# Mutating a nanobody against a PAAR domain-containing protein

The target is a PAAR domain-containing protein from Massilia glaciei.

Target sequence: MFEEETRRFLAESEAASAYRPVKKLHAAVTIGSRTRRGGEVVTASTGIEVLVGERRLRVACVGDLVRYPDGSESTITTGAGVAVCYRGRPIAVVGSDLANGDVITESLQASYQITRHGSEPVIAGVL

Starting nanobody, numbered sequentially along the chain: DVQLQASGGGSVQAGGSLRLSCVASQNLSTDYARGWYRQVPGSQRERVALIRGQILMYAGSVEGRFTISRDNAKNSIYLQMNNLKPEDSAVYYCRAGRYNTYWGQGTQVTVSS

All structures and binding outcomes here are computed predictions, and none has been measured.

## 1. What do I55R and M57A do to the starting nanobody?

Predicted binding is far weaker. In the binder's CDR2, Ile55 rests against target Tyr112, and Met57 against target Phe9 and Ile48. The variant has no reliable placement, perhaps because an added charge and a shortened side chain remove hydrophobic contact. The start remains the working design.

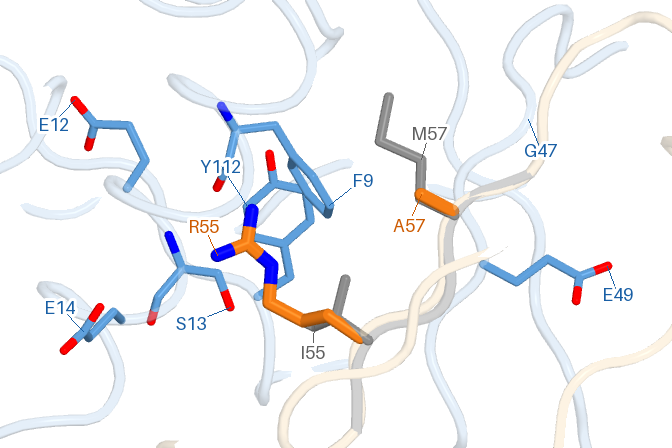
I55R and M57A are overlaid on the earlier pose near target Phe9 and Tyr112, with old side chains gray, new ones orange and target residues blue. In every panel, a dashed line is a polar contact in that particular model; only those that persist from model to model count as bonds in the text.

## 2. How do I55L and Y58L fare?

They come out far behind in the prediction. Binder Leu55 keeps target Tyr112 and adds Ile48. Binder Leu58 retains the backbone hydrogen bond to target Gly47 but loses the bond to Tyr86, which may contribute to the drop.

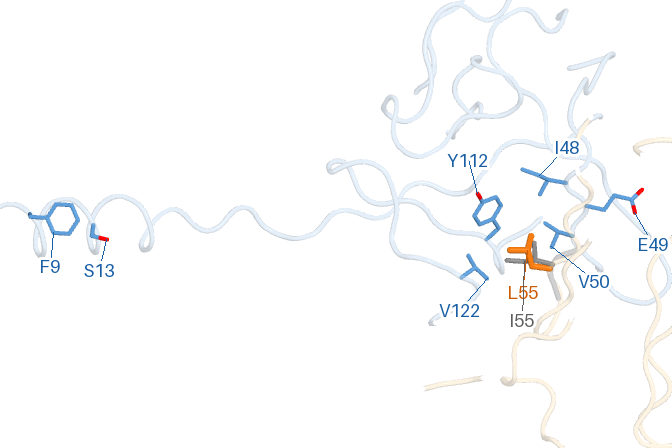
I55L is shown with target Ile48 and Tyr112.

## 3. What about L56V with Y58R?

The pair is predicted to destabilize the complex greatly. Backbone bonds to target Glu49 and Gly47 survive, but binder Val56 no longer nestles against Glu49, and the bond to target Tyr86 goes. The new arginine forms a salt bridge with target Glu49 yet sits near target Arg58, where repulsion may offset it.

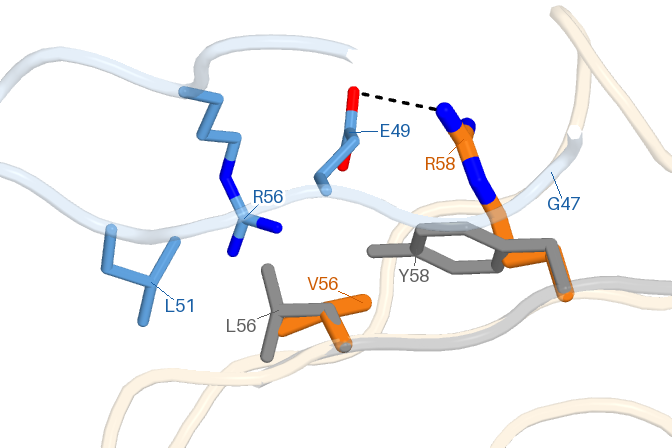
L56V and Y58R appear beside target Gly47, Glu49 and Leu51.

## 4. What follows from L50E and L56G?

Much weaker predicted binding follows. Binder Leu50 only grazes target Thr6, while Leu56 lies along target Glu49 and Leu51. The variant cannot be placed with confidence. Glycine removes a side chain and may loosen the paired backbone, though the glutamate could also be responsible.

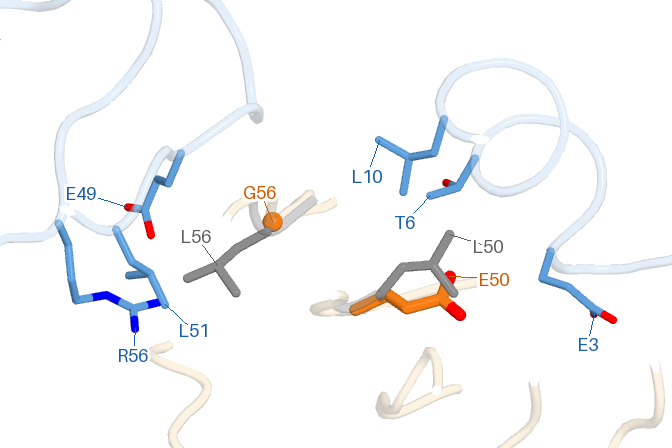
L50E and L56G are drawn with target Thr6, Glu49 and Leu51.

## 5. How do R52G and Q54Y compare?

They fall far behind in the prediction. Binder Tyr54 preserves the glutamine's contacts with target Leu51 and Ser111, and binder Ala33 gains target Leu10. Gly52, however, lacks the arginine's hydrogen bond to the backbone of target Ser13 and may make CDR2 too flexible.

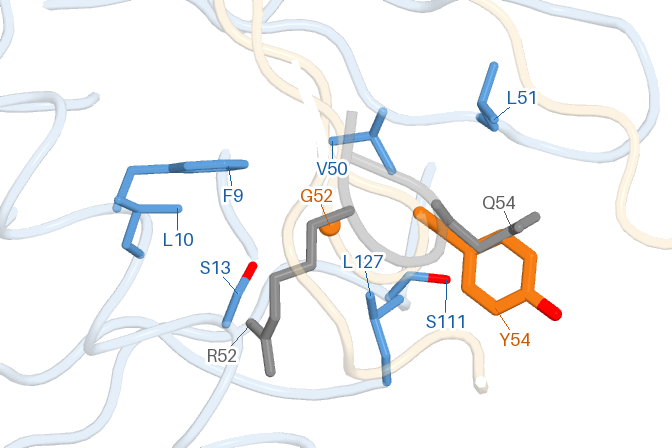
R52G and Q54Y are shown with target Ser13, Leu51 and Ser111.

## 6. What happens with Y58L and A59I?

Predicted binding is weaker. Binder Leu58 again holds target Gly47 without the bond to Tyr86, and Ile59 merely brushes that tyrosine, as alanine does. The missing bond comes from the binder's backbone, so its Tyr58 ring may help by positioning the chain.

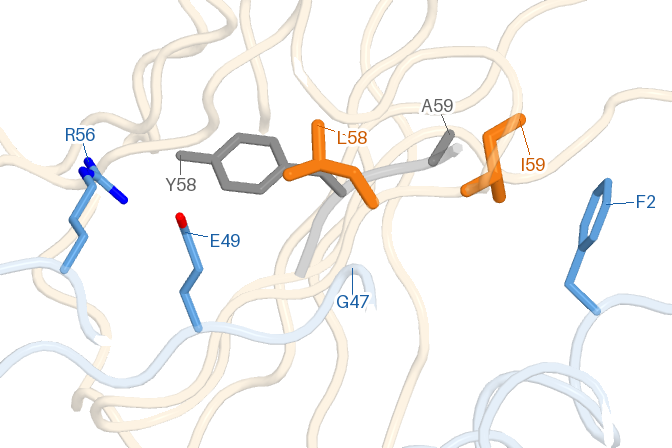
Y58L and A59I appear near target Gly47 and Glu49.

## 7. Where do Q54R and I55L land?

They come out behind in the prediction. Binder Arg54 keeps target Leu51 and Ser111 and adds a hydrogen bond to the serine, while Leu55 still meets target Tyr112. These contacts do not explain the decline.

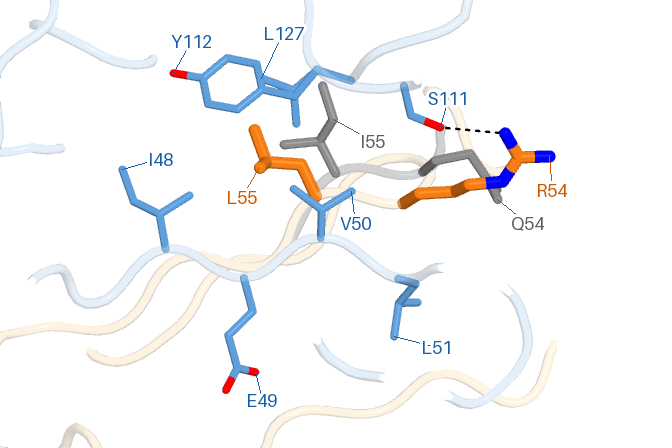
Q54R and I55L are drawn with target Leu51, Ser111 and Tyr112.

## 8. What is the effect of M57Y and T101D?

They are predicted to stabilize the complex, and both enter the working design. Binder residue 57 trades target Phe9 and Ile48 for Tyr86, and binder Ala33 gains target Leu10. Residue 101, in CDR3, has no lasting contact before or after. Contact between the aromatic rings is a plausible cause, but neither mutation is tested alone.

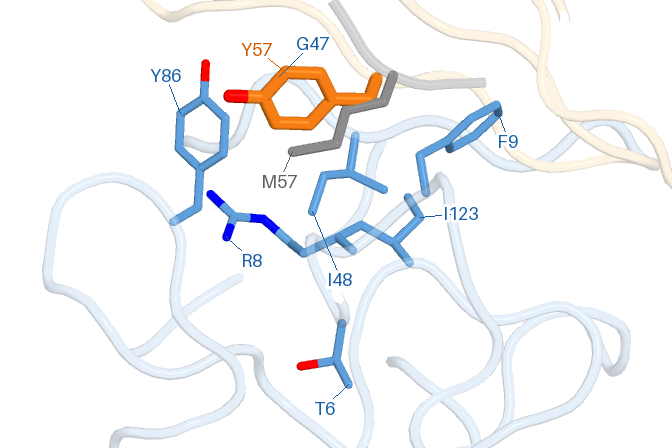
M57Y is shown among target Phe9, Ile48 and Tyr86.

## 9. What about R52V with R98H?

Predicted binding is stronger, and both mutations are carried forward. The nanobody shifts: where its Arg52 leans on target Phe9, Val52 meets Thr6 and Arg7 of the same helix. Binder Arg98 only skims target Leu10, whereas His98 forms a backbone hydrogen bond with target Met1.

Binder Ala33 moves from target Leu10 to Phe2 and Glu3, and binder Arg47 gains target Phe9. Replacing two long, charged side chains may let the helix settle more snugly.

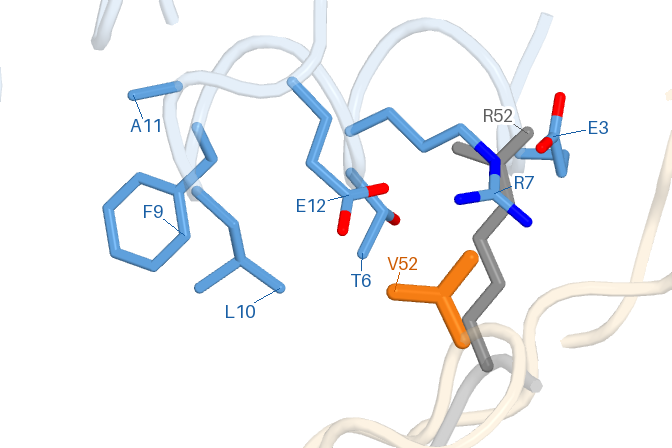
R52V appears beside target Thr6, Arg7 and Phe9.

## 10. How do R95L and A96Y fare?

They come out behind the updated working design in the prediction. Binder Arg95 lies against target Phe2 and forms a salt bridge with Glu5, which leucine cannot do. Neither new residue holds a contact, and in the shifted pose binder Ala33 and Arg47 lose their helix contacts. The missing charge pair is a likely contributor.

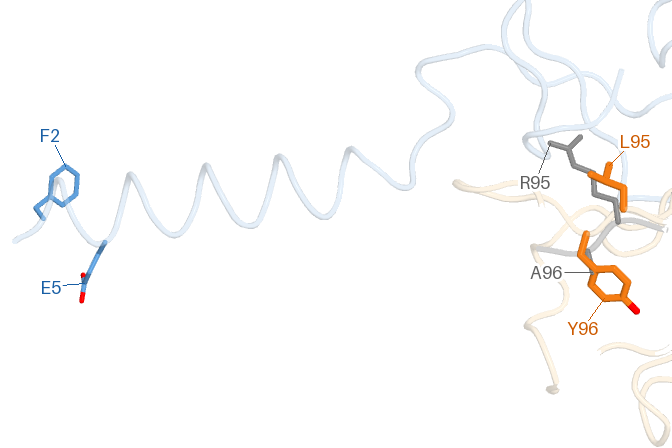
R95L and A96Y are drawn with target Phe2 and Glu5.

## 11. What do L56H and D101K do?

They make predicted binding far weaker, leaving no dependable pose. Polar histidine may fit poorly where binder Leu56 covers target Glu49 and Leu51. The charge reversal at binder Asp101, which lightly touches target Met1 and Phe2, could matter too.

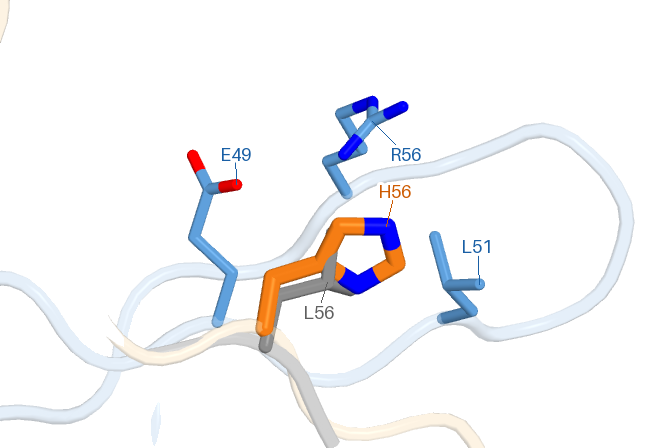
L56H is overlaid on the earlier pose beside target Glu49, Leu51 and Arg56.

## 12. What happens with L50F and I55L?

This pair is predicted to destabilize the complex. Binder Leu50 now fits against target Phe2, Thr6 and Phe9, but Phe50 keeps none of them as the nanobody moves, suggesting the ring is too bulky. Binder residue 55 retains target Tyr112 while exchanging Leu10 and Glu12 for Ile48.

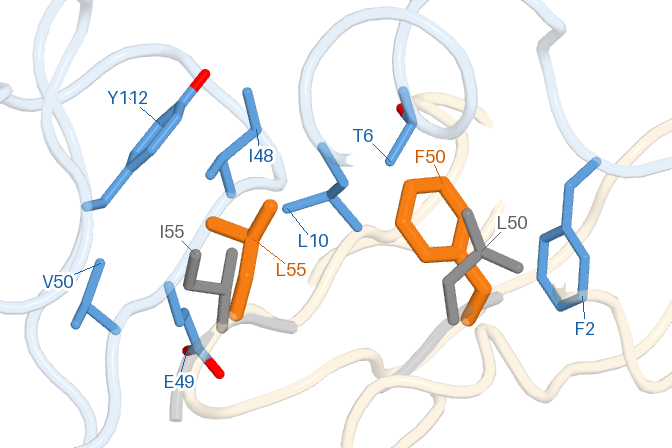
L50F and I55L are shown with target Phe2, Thr6, Ile48 and Tyr112.

## 13. Where do V52I and G97I land?

The prediction puts them behind. In an altered pose, binder residue 52 leaves target Thr6 and Arg7 for Ile123, and residue 97 goes from skimming target Phe2 and Glu3 to meeting Val126. Binder Ala33 and Tyr37 lose target Phe2. There may be little room for added bulk beside the helix.

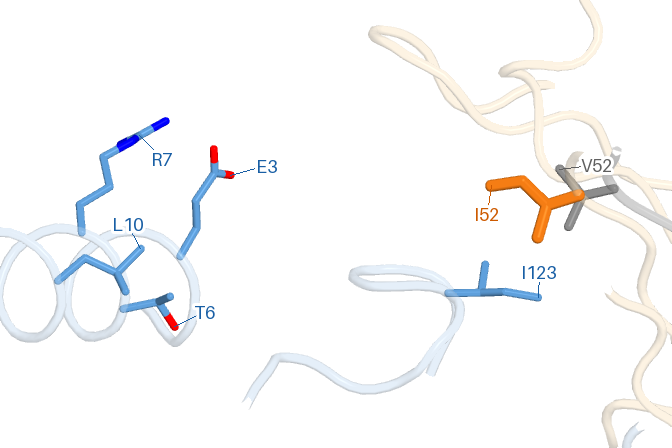
V52I appears with target Thr6, Arg7 and Ile123.

## 14. How do G53L and I55L compare?

Predicted binding is much weaker. Binder Gly53 sits just within reach of target Arg7, whereas Leu53 finds no stable partner. The nanobody repositions, with residue 55 keeping target Tyr112 but swapping Leu10 and Glu12 for Ile123, and other helix contacts fall away. Glycine may allow a turn that leucine strains.

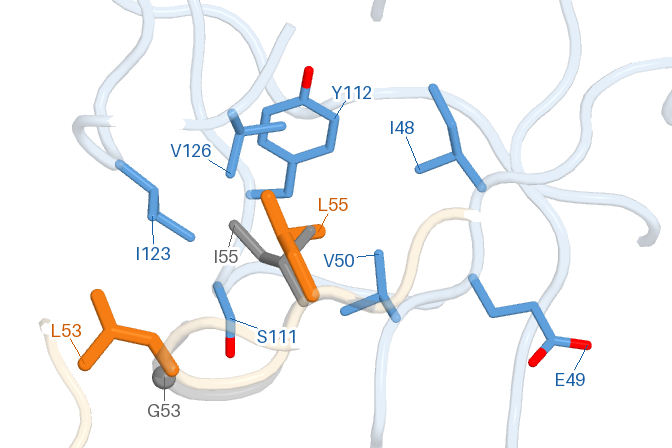
G53L and I55L are drawn with target Tyr112 and Ile123.

## 15. What follows from Y57S and R95K?

They are predicted to destabilize the complex severely. Binder Tyr57 now spans target Phe9, Leu10 and Tyr86, while Ser57 bonds to the backbone of target Val126 in a changed pose. Binder Lys95 loses target Phe2 and Glu5 despite staying positive. Charge alone may not suffice, or losing the ring may displace the whole interface.

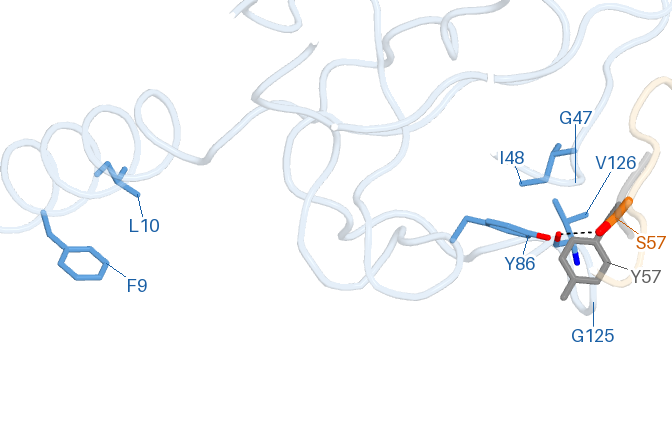
Y57S is shown with target Phe9, Leu10, Tyr86 and Val126.

## 16. What is the effect of R34D and Y99R?

The variant comes out far behind in the prediction. Binder Arg34 and Tyr99 make only glancing contact with target Phe2 and Met1, respectively, and their replacements sustain none. The pose changes, and binder Ala33 and Arg47 lose helix contacts, so the altered charges may act indirectly through loop shape.

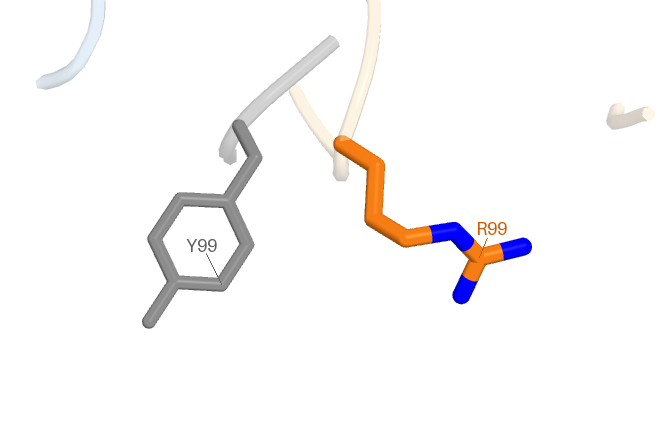
Y99R is shown with the old binder laid onto the new pose and no target residue near enough to draw.

## 17. What about A96V with D101T?

Predicted binding is far weaker. Faint contacts with target Phe2 and Met1 disappear, binder Ala33 loses target Phe2 and Glu3, and binder Arg47 loses target Phe9. D101T restores the starting residue, so Asp101 may support CDR3, but crowding by valine is equally plausible.

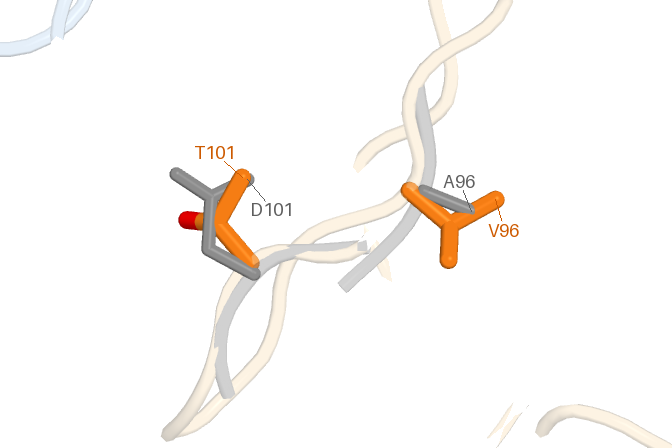
A96V and D101T appear with the old binder laid onto the new pose and no target residue within drawing range.

## 18. How do I55R and Y57H fare?

They trail far behind in the prediction, with no trustworthy placement. Binder Ile55 contacts target Leu10, Glu12 and Tyr112, while Tyr57 covers target Phe9, Leu10 and Tyr86. This largely hydrophobic surface probably suits arginine and the smaller, polar histidine less well.

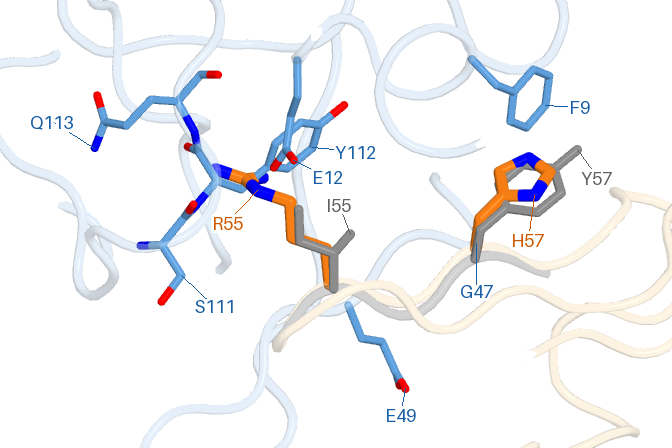
I55R and Y57H are overlaid on the earlier pose near target Phe9, Glu12 and Tyr112.

## 19. What do A96Q and N100Y do?

They are predicted to destabilize the complex greatly. Both positions lose their light touch on the target's first residues. Binder Tyr58 and Thr67 gain target Glu49 and Arg56, respectively, but binder Arg47, Leu50 and Val52 each lose a helix contact. Larger side chains may distort CDR3, consistent with the other replacements of Ala96.

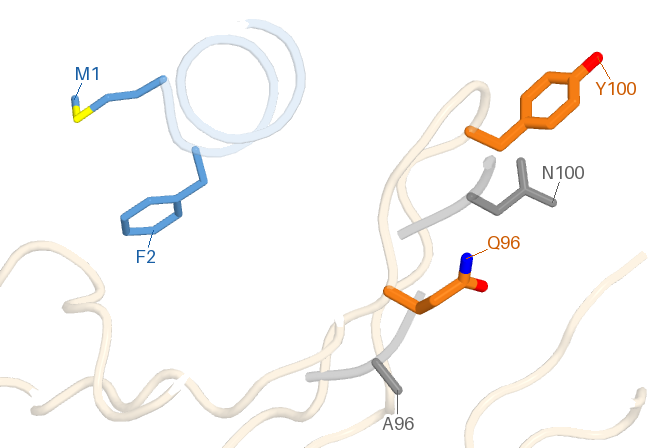
A96Q and N100Y are drawn with target Met1 and Phe2.

## What does this target want from a binder?

The best design in the predictions is the one from step 9, carrying R52V, M57Y, R98H and T101D. It comes out ahead of the start, and its interface is modelled with confidence.

Final sequence: DVQLQASGGGSVQAGGSLRLSCVASQNLSTDYARGWYRQVPGSQRERVALIVGQILYYAGSVEGRFTISRDNAKNSIYLQMNNLKPEDSAVYYCRAGHYNDYWGQGTQVTVSS

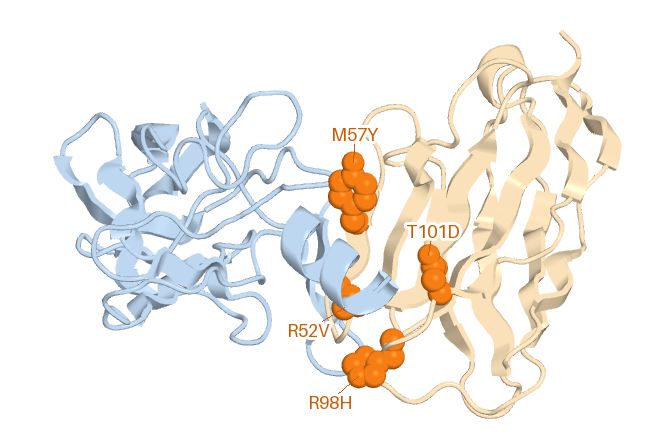
The final complex has the target in pale blue and the binder in pale orange, with side chains that differ from the start as orange spheres.

The predictions favor a binder that holds two surfaces at once. Along the target's strand, binder Gln54, Leu56 and Tyr58 pair backbone to backbone with target Leu51, Glu49 and Gly47. The framework adds a salt bridge from Glu63 to target Arg58, plus backbone bonds from Gly60 to target Tyr86 and Arg87 and from Ile68 to target Arg56.

Against the target's N-terminal helix, they favor small to medium nonpolar side chains at binder positions 33, 50 and 52, supported by Tyr37 and Arg47. Binder Ile55 and aromatic Tyr57 link that helix to target Tyr112 and Tyr86. In CDR3, Arg95 supplies the positive charge for target Glu5, and the His98 backbone holds target Met1.

The predictions disfavor variants that replace binder Ile55, Leu56, Tyr58 or Arg95, enlarge Gly53, Ala96 or Gly97, or put a charge or a ring at position 50. Since all mutations come in pairs, these preferences for single positions are inferences. New contacts elsewhere are not favored when they come at the cost of the grip on the helix.